The target is a bacterial four helix bundle protein.

Target sequence: MSTKRFQELQVYQLSEQLADDIWKIVDGWHFFAKDTIGKQIVRSADSIGANIAEGFGRGSYQENKRFVKIARGSLNETQHWLRRAYTRNLLTTEQINSILIIINELAPKLNSYLNSIGNLPNDKSQMTND

Starting minibinder sequence: QLTFREQLDVLERKASQDPTGHEFLELAVVAQFVKFEAEMAGDGAAARLAREIEERFSRESKER

Modelled complex:
Amino acid sequence: MSTKRFQELQVYQLSEQLADDIWKIVDGWHFFAKDTIGKQIVRSADSIGANIAEGFGRGSYQENKRFVKIARGSLNETQHWLRRAYTRNLLTTEQINSILIIINELAPKLNSYLNSIGNLPNDKSQMTND
Amino acid sequence: QLTFREQLDVLERKASQDPTGHEFLELAVVAQFVKFEAEMAGDGAAARLAREIEERFSRESKER
Repeated sequence: MSTKRFQELQVYQLSEQLADDIWKIVDGWHFFAKDTIGKQIVRSADSIGANIAEGFGRGSYQENKRFVKIARGSLNETQHWLRRAYTRNLLTTEQINSILIIINELAPKLNSYLNSIGNLPNDKSQMTND
Repeated sequence: QLTFREQLDVLERKASQDPTGHEFLELAVVAQFVKFEAEMAGDGAAARLAREIEERFSRESKER
């Protein structure tokens, strides 16, 4: 099966699901939480899919890998903010478990996707002249 | 500061002291955060142990 659009990528679909679930939870928080940790976690969660999409649209395998690494960093940041939110009683145990199920699938698949990009050995000539 | 192994030991003790099993879901969440932090610290042994513990606690919470 060939992947023709980033919306077909499992890692993109999981990142959208994660970000949407986080948005729905944060939308229900009181104002102080929304205005502080809520802004941070929504931004980091949205960045995962945004960087996957941007990397997919780049004209070289090395640029695609660079953006996927940035997406992985955003996933790590999202996990940081999830822990902080949970310890601050902003997440029920049910809410955090639901989110962690998505992350447990996304994290290894993001690494697999990163490793799958490009097989050409040491070929910087793969960069397009965009 | 507790090492990752010591943190996991605390979770095991709390699980053994809970005959009703009501806390397994919360303990699983904490174990998963330990797993994440061990991975970030490069402690693969602690991360694997934390994953095994998290999976067991999650399974037990669903069976109750």

All structures described here, and every gain, loss or lack of change in binding, are computational estimates rather than measurements.

## Mutant 1: E26S/F33H

Should the binder carry E26S/F33H, its predicted affinity falls far below that of the starting design, which serves as the initial reference. In the reference, Glu26 on the binder's second helix rests against target Thr93, while Phe33 lies among target Leu82, Arg83, Tyr86 and Ile96. The mutant cannot be placed reliably on the target. A smaller, more polar histidine probably suits this largely hydrophobic patch poorly, although the serine may share the blame.

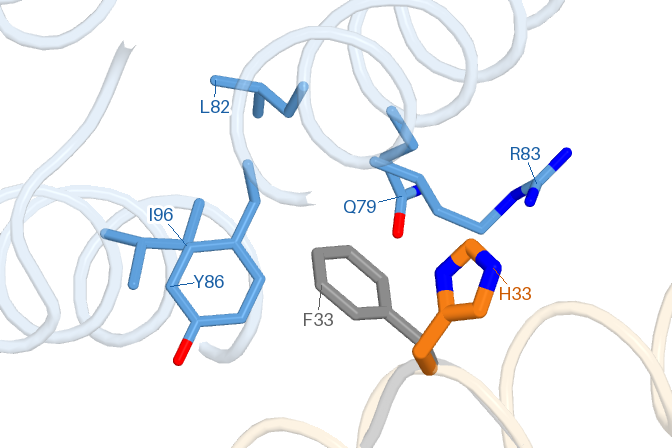
F33H overlaid on the reference pose, with the old side chain in gray, the new one in orange and target Gln79, Leu82, Arg83, Tyr86 and Ile96 in blue. Each close-up shows one of several predicted models, with close polar atoms joined by dashes; the discussion ignores those that don't recur across predictions.

## Mutant 2: E26K/E37M

When E26K/E37M is tried, modelled binding drops sharply. Lysine reverses the charge beside target Thr93, and methionine cannot form the salt bridge that binder Glu37 makes with target Arg83. No dependable binding mode emerges, and either change could be responsible.

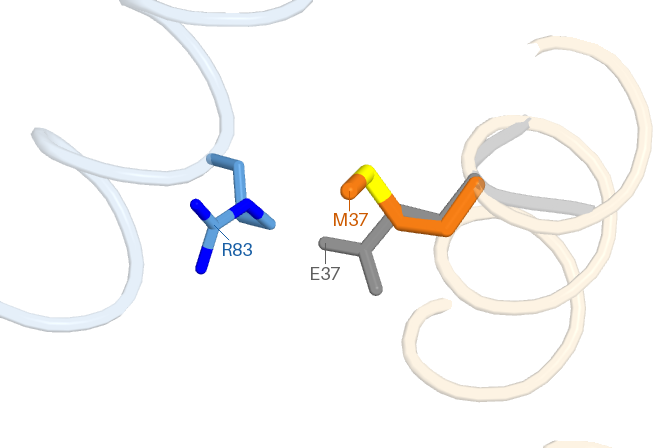
E37M overlaid on the reference pose, with target Arg83.

## Mutant 3: F33D/M40Y

Where F33D/M40Y is made, computed affinity falls steeply. Tyrosine replaces the binder methionine that touches target Asn76, and aspartate replaces the ring lying against target Leu82 and Ile96. Burying a carboxylate there would probably be costly, but the mutant's placement is uncertain and the two effects cannot be separated.

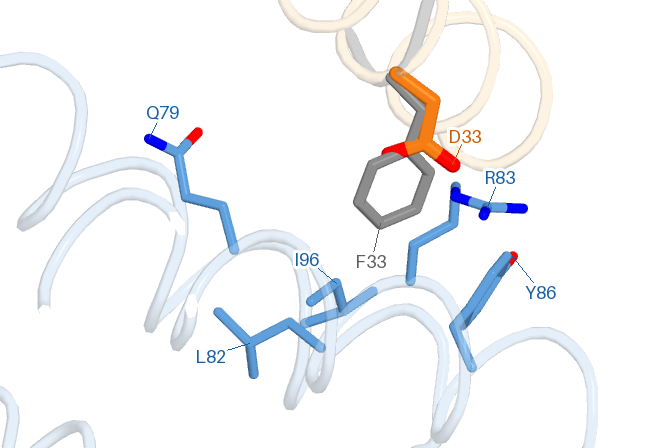
F33D overlaid on the reference pose, with target Gln79, Leu82, Arg83, Tyr86 and Ile96.

## Mutant 4: Q32V/F36Y

Q32V/F36Y greatly weakens predicted binding. In the reference, binder Gln32 touches target Leu100 and hydrogen-bonds to Asn104, while binder Phe36 meets target Gln79. Valine is shorter and lacks the amide, and tyrosine adds a hydroxyl that needs room. Either could disturb the fit, though there is no trustworthy complex to show how.

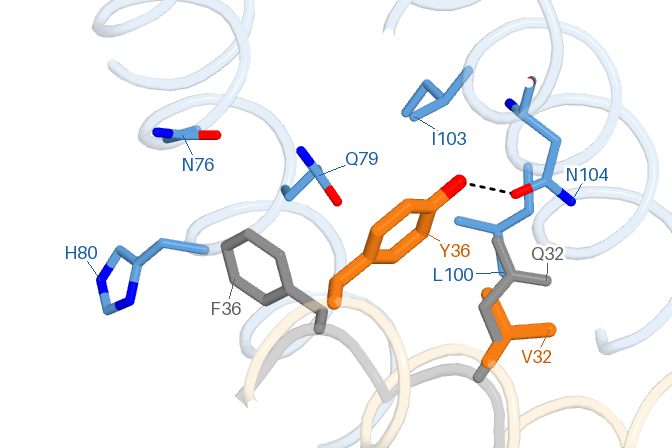
Q32V/F36Y with target Asn76, Gln79, His80, Leu100, Ile103 and Asn104.

## Mutant 5: V29R

The V29R mutant, also built from the starting design, is predicted to be much the weaker binder. Binder Val29 sits against target Tyr86 and Ile96, whereas the mutant finds no convincing position. The site seems unable to accommodate a long, charged side chain.

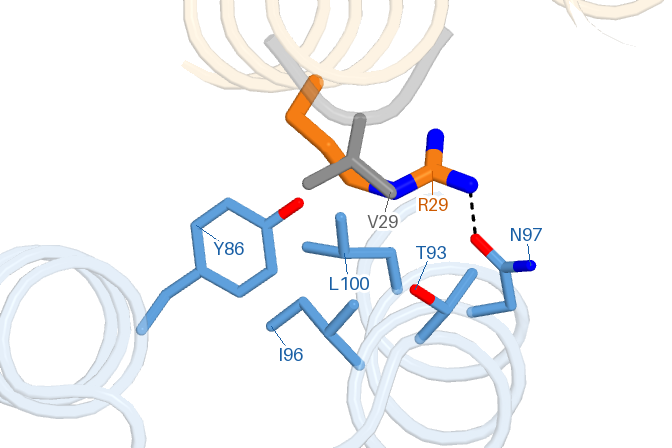
V29R with target Tyr86, Thr93, Ile96, Asn97 and Leu100.

## Mutant 6: R51Q

Computed binding with R51Q improves greatly, and this mutant becomes the reference. Position 51 lies on the binder's third helix, where neither arginine nor glutamine makes lasting contact with the target. Elsewhere, binder Leu25 gains contact with target Glu94, and binder Val29 with target Asn97. The hydrogen bonds from binder Gln32 and Lys35 to target Asn104 give way to one from the Gln32 backbone, and binder Met40 leaves target Asn76. These shifts do not readily explain so large a gain; removing a positive charge may act indirectly.

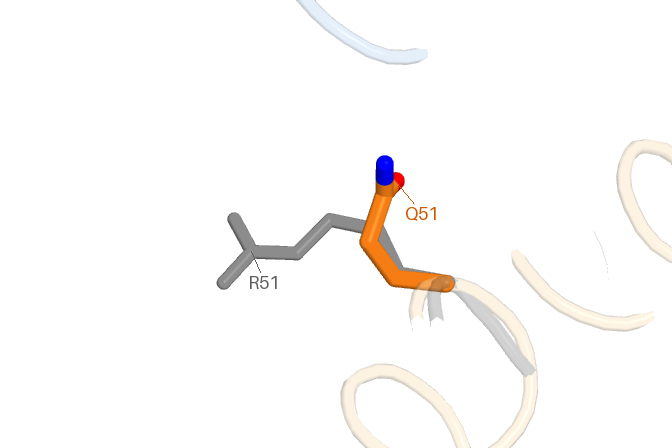
R51Q with the earlier binder overlaid on the new pose and no target residue near enough to draw.

## Mutant 7: V29I

Should the new reference carry V29I, its affinity is expected to fall. Like valine, isoleucine touches target Tyr86 and Ile96, but it exchanges Asn97 for Thr93, and binder Leu25 loses target Glu94. In this background, the extra carbon may shift the helix without improving its fit.

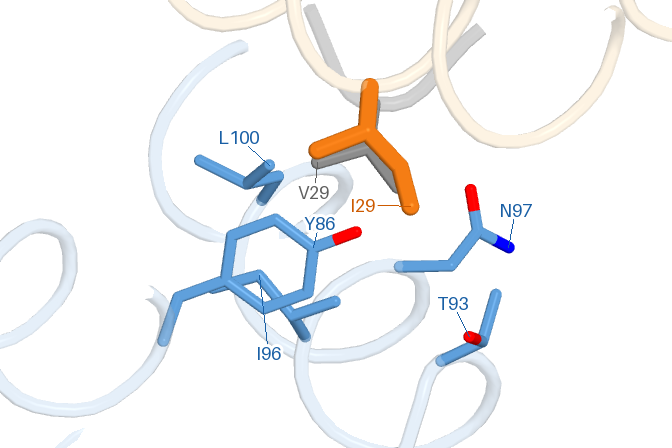
V29I with target Tyr86, Thr93, Ile96, Asn97 and Leu100.

## Mutant 8: M40Q

When M40Q is tried, modelled binding drops. Binder Met40 lies against target Arg72 in the current reference, whereas glutamine only grazes target Asn76. Binder Val29 and Phe33 also lose target Asn97 and Gln79, respectively. The lost packing apparently outweighs gains such as a hydrogen bond between binder His22 and target Glu94.

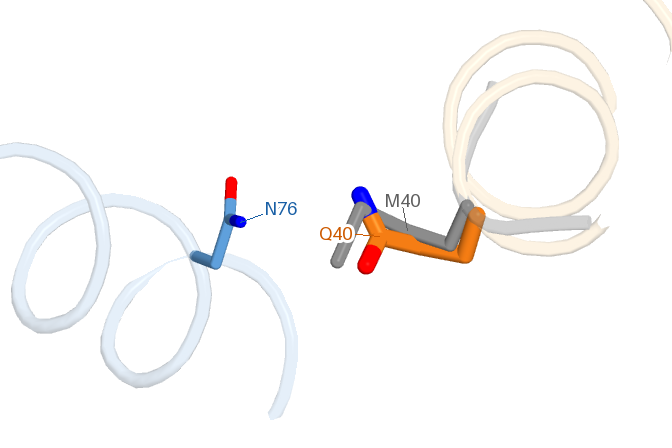
M40Q with target Asn76, the earlier binder overlaid on the new pose.

## Mutant 9: V29I/M40Q

Where V29I/M40Q is made, predicted affinity declines. Binder Ile29 trades target Asn97 for Thr93 and Leu100, but binder Gln40 again gives up target Arg72 and scarcely reaches Asn76. Each change is unfavorable alone, and the broader contact at position 29 does not rescue the pair.

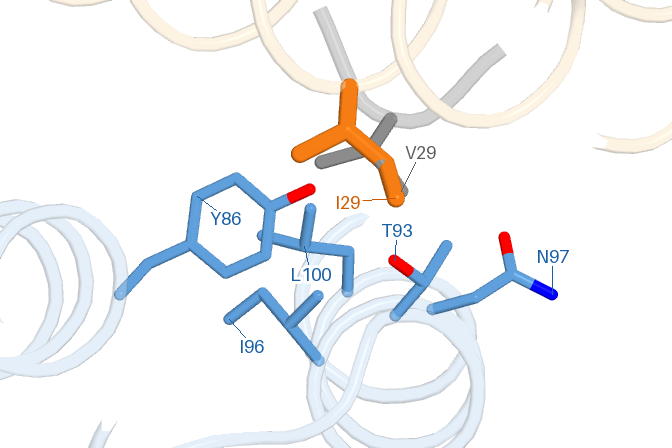
V29I in the double mutant, with target Tyr86, Thr93, Ile96, Asn97 and Leu100.

## Mutant 10: K35R/E37T

K35R/E37T severely weakens computed binding. In the reference, binder Lys35 touches target Asn104 and binder Glu37 pairs with target Arg83. The mutant docks differently, with its Thr37 against target Tyr86 and Ile96 and its Arg35 near target Arg83. A salt bridge is thus exchanged for neighboring positive charges, a plausible source of the loss.

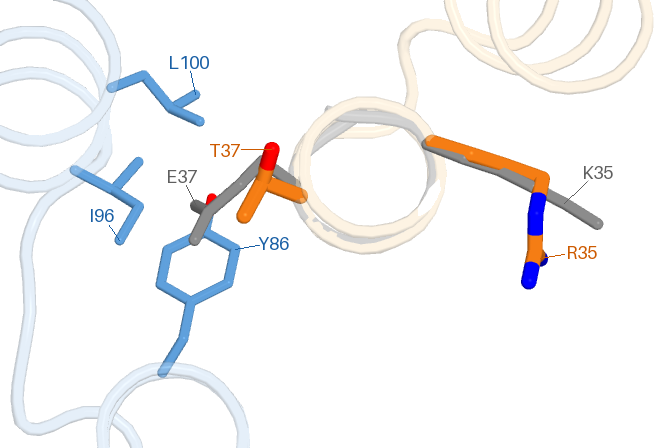
K35R/E37T with target Tyr86, Ile96 and Leu100, the earlier binder overlaid on the new pose.

## Mutant 11: L25P

Built from the same reference, the L25P mutant is predicted to be the weaker binder. Binder Leu25 spans target Thr93, Glu94 and Asn97, while proline merely brushes Thr93. Target Asn97 gains a hydrogen bond from binder Gln32 but loses contact with binder Val29. Reduced packing is a likely cause, perhaps compounded by proline's tendency to distort helices.

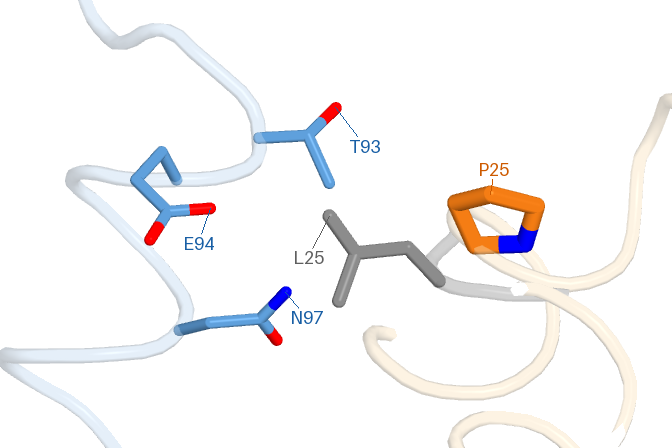
L25P with target Thr93, Glu94 and Asn97.

## Mutant 12: V29I/Q32Y

Predicted binding with V29I/Q32Y improves, and both changes join R51Q in the reference. Binder Tyr32 keeps glutamine's contact with target Leu100, lies against Asn104 in place of the backbone hydrogen bond, and forms a new hydrogen bond to target Gln79. Binder Ile29 covers target Tyr86, Thr93, Ile96 and Leu100, giving up Asn97. Binder His22 and Lys35 also gain hydrogen bonds to target Glu94 and Asn104, respectively. Since V29I alone is unfavorable, the tyrosine appears to make the difference, although whether it needs the isoleucine is untested.

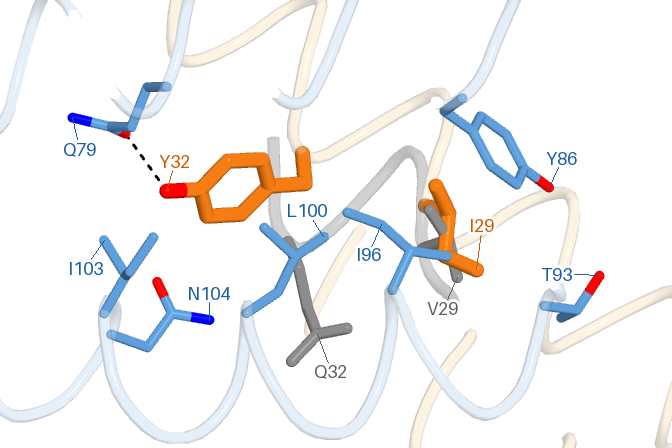
V29I/Q32Y with target Gln79, Tyr86, Thr93, Ile96, Leu100, Ile103 and Asn104.

## Mutant 13: Y32F/K35R

Should the binder carry Y32F/K35R, its computed affinity holds roughly steady, and the reference is retained. Binder Phe32 loses the hydrogen bond to target Gln79 but keeps Leu100 and Asn104 and adds Ile103. Arginine bonds to target Asn104 as lysine does. This suggests that the ring at position 32 matters more than its hydroxyl.

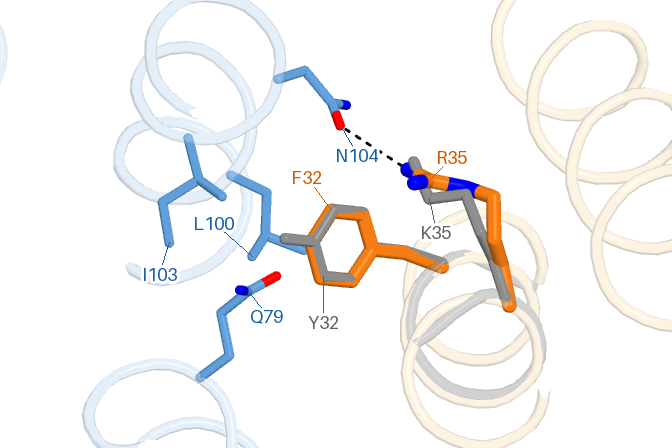
Y32F/K35R with target Gln79, Leu100, Ile103 and Asn104.

## Mutant 14: Y32F/M40T

When Y32F/M40T is tried, modelled binding stays about level, and neither change is kept. Phenylalanine again trades target Gln79 for Ile103, while threonine loses methionine's contact with target Asn76. Packing at binder position 40 seems dispensable here, so the earlier cost of M40Q may be specific to glutamine or to that background.

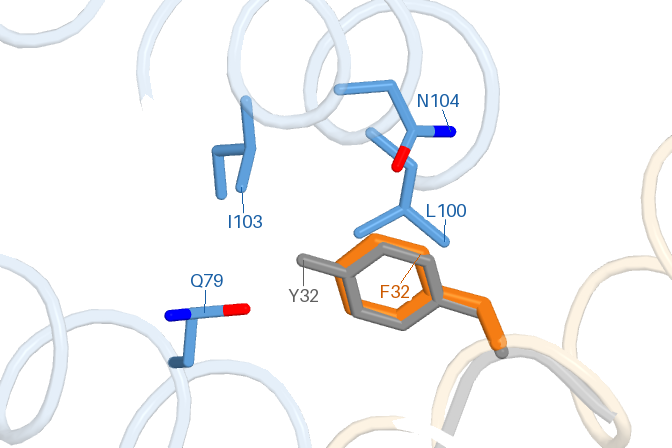
Y32F with target Gln79, Leu100, Ile103 and Asn104.

## Mutant 15: E26D

Where E26D is made, predicted affinity falls. Binder Glu26 only skims target Tyr86 and Thr93, whereas aspartate hydrogen-bonds to both. However, binder His22 loses its contact with target Thr93 and its hydrogen bond to Glu94. The shorter side chain may make its new bonds at the expense of more useful ones nearby.

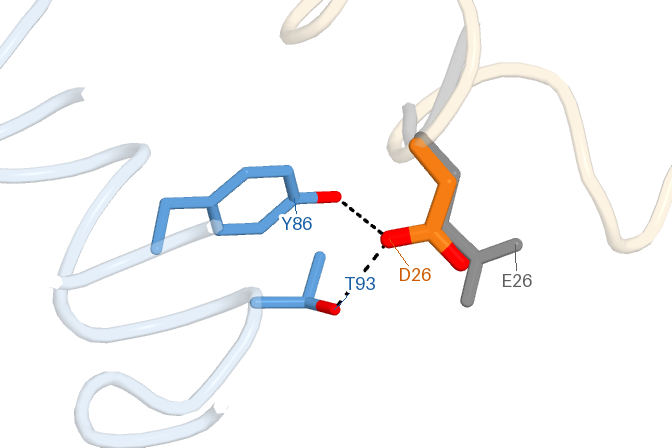
E26D with target Tyr86 and Thr93.

## Mutant 16: L25V/F33Y

L25V/F33Y greatly weakens computed binding. Valine preserves leucine's contacts with target Thr93 and Asn97. Binder Tyr33 hydrogen-bonds to the target backbone at Gln79 and Arg83 but loses phenylalanine's contacts with Leu82 and Ile96, and binder Phe36 parts from target His80. The hydroxyl may draw the ring out of its hydrophobic seat, though a contribution from valine cannot be excluded.

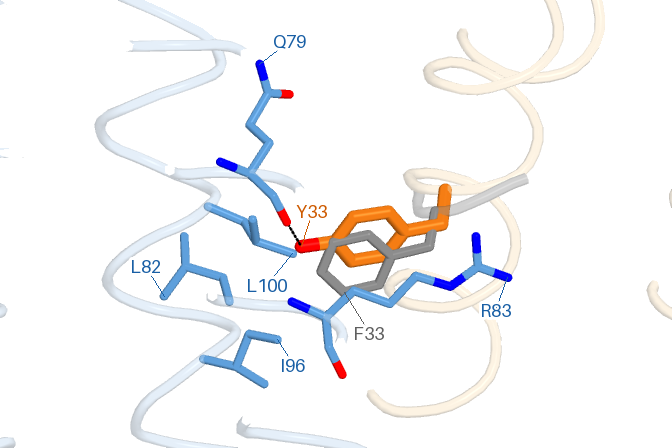
F33Y with target Gln79, Leu82, Arg83, Ile96 and Leu100.

## What the predictions favor

The best design overall is mutant 12, which carries V29I/Q32Y/R51Q and is predicted to bind far better than the starting design, through a confidently modelled interface.

Final sequence: QLTFREQLDVLERKASQDPTGHEFLELAIVAYFVKFEAEMAGDGAAARLAQEIEERFSRESKER

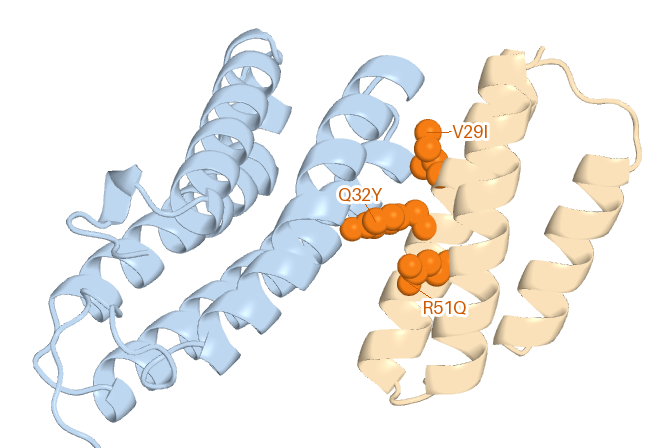
The final complex, with the target in pale blue, the binder in pale orange and the side chains changed by V29I/Q32Y/R51Q as orange spheres.

The predictions favor a hydrophobic face on the binder's second helix: leucine at 25 against target Thr93 and Asn97, a branched aliphatic residue at 29 against Tyr86 and Ile96, and phenylalanines at 33 and 36 against Leu82 and Gln79, respectively. Isoleucine at 29 fares well only alongside an aromatic residue at 32, where tyrosine or phenylalanine covers target Leu100 and Asn104. Around this core, the favored binder pairs Glu37 with target Arg83, His22 with target Glu94, and lysine or arginine at 35 with target Asn104. Glutamate is preferred to aspartate at 26 and, away from the interface, glutamine to arginine at 51.

The predictions disfavor arginine at binder position 29, proline at 25 and, where tested, glutamine at 40. On the evidence of paired changes only, they also argue against adding polarity at 33 or removing the acid at 37.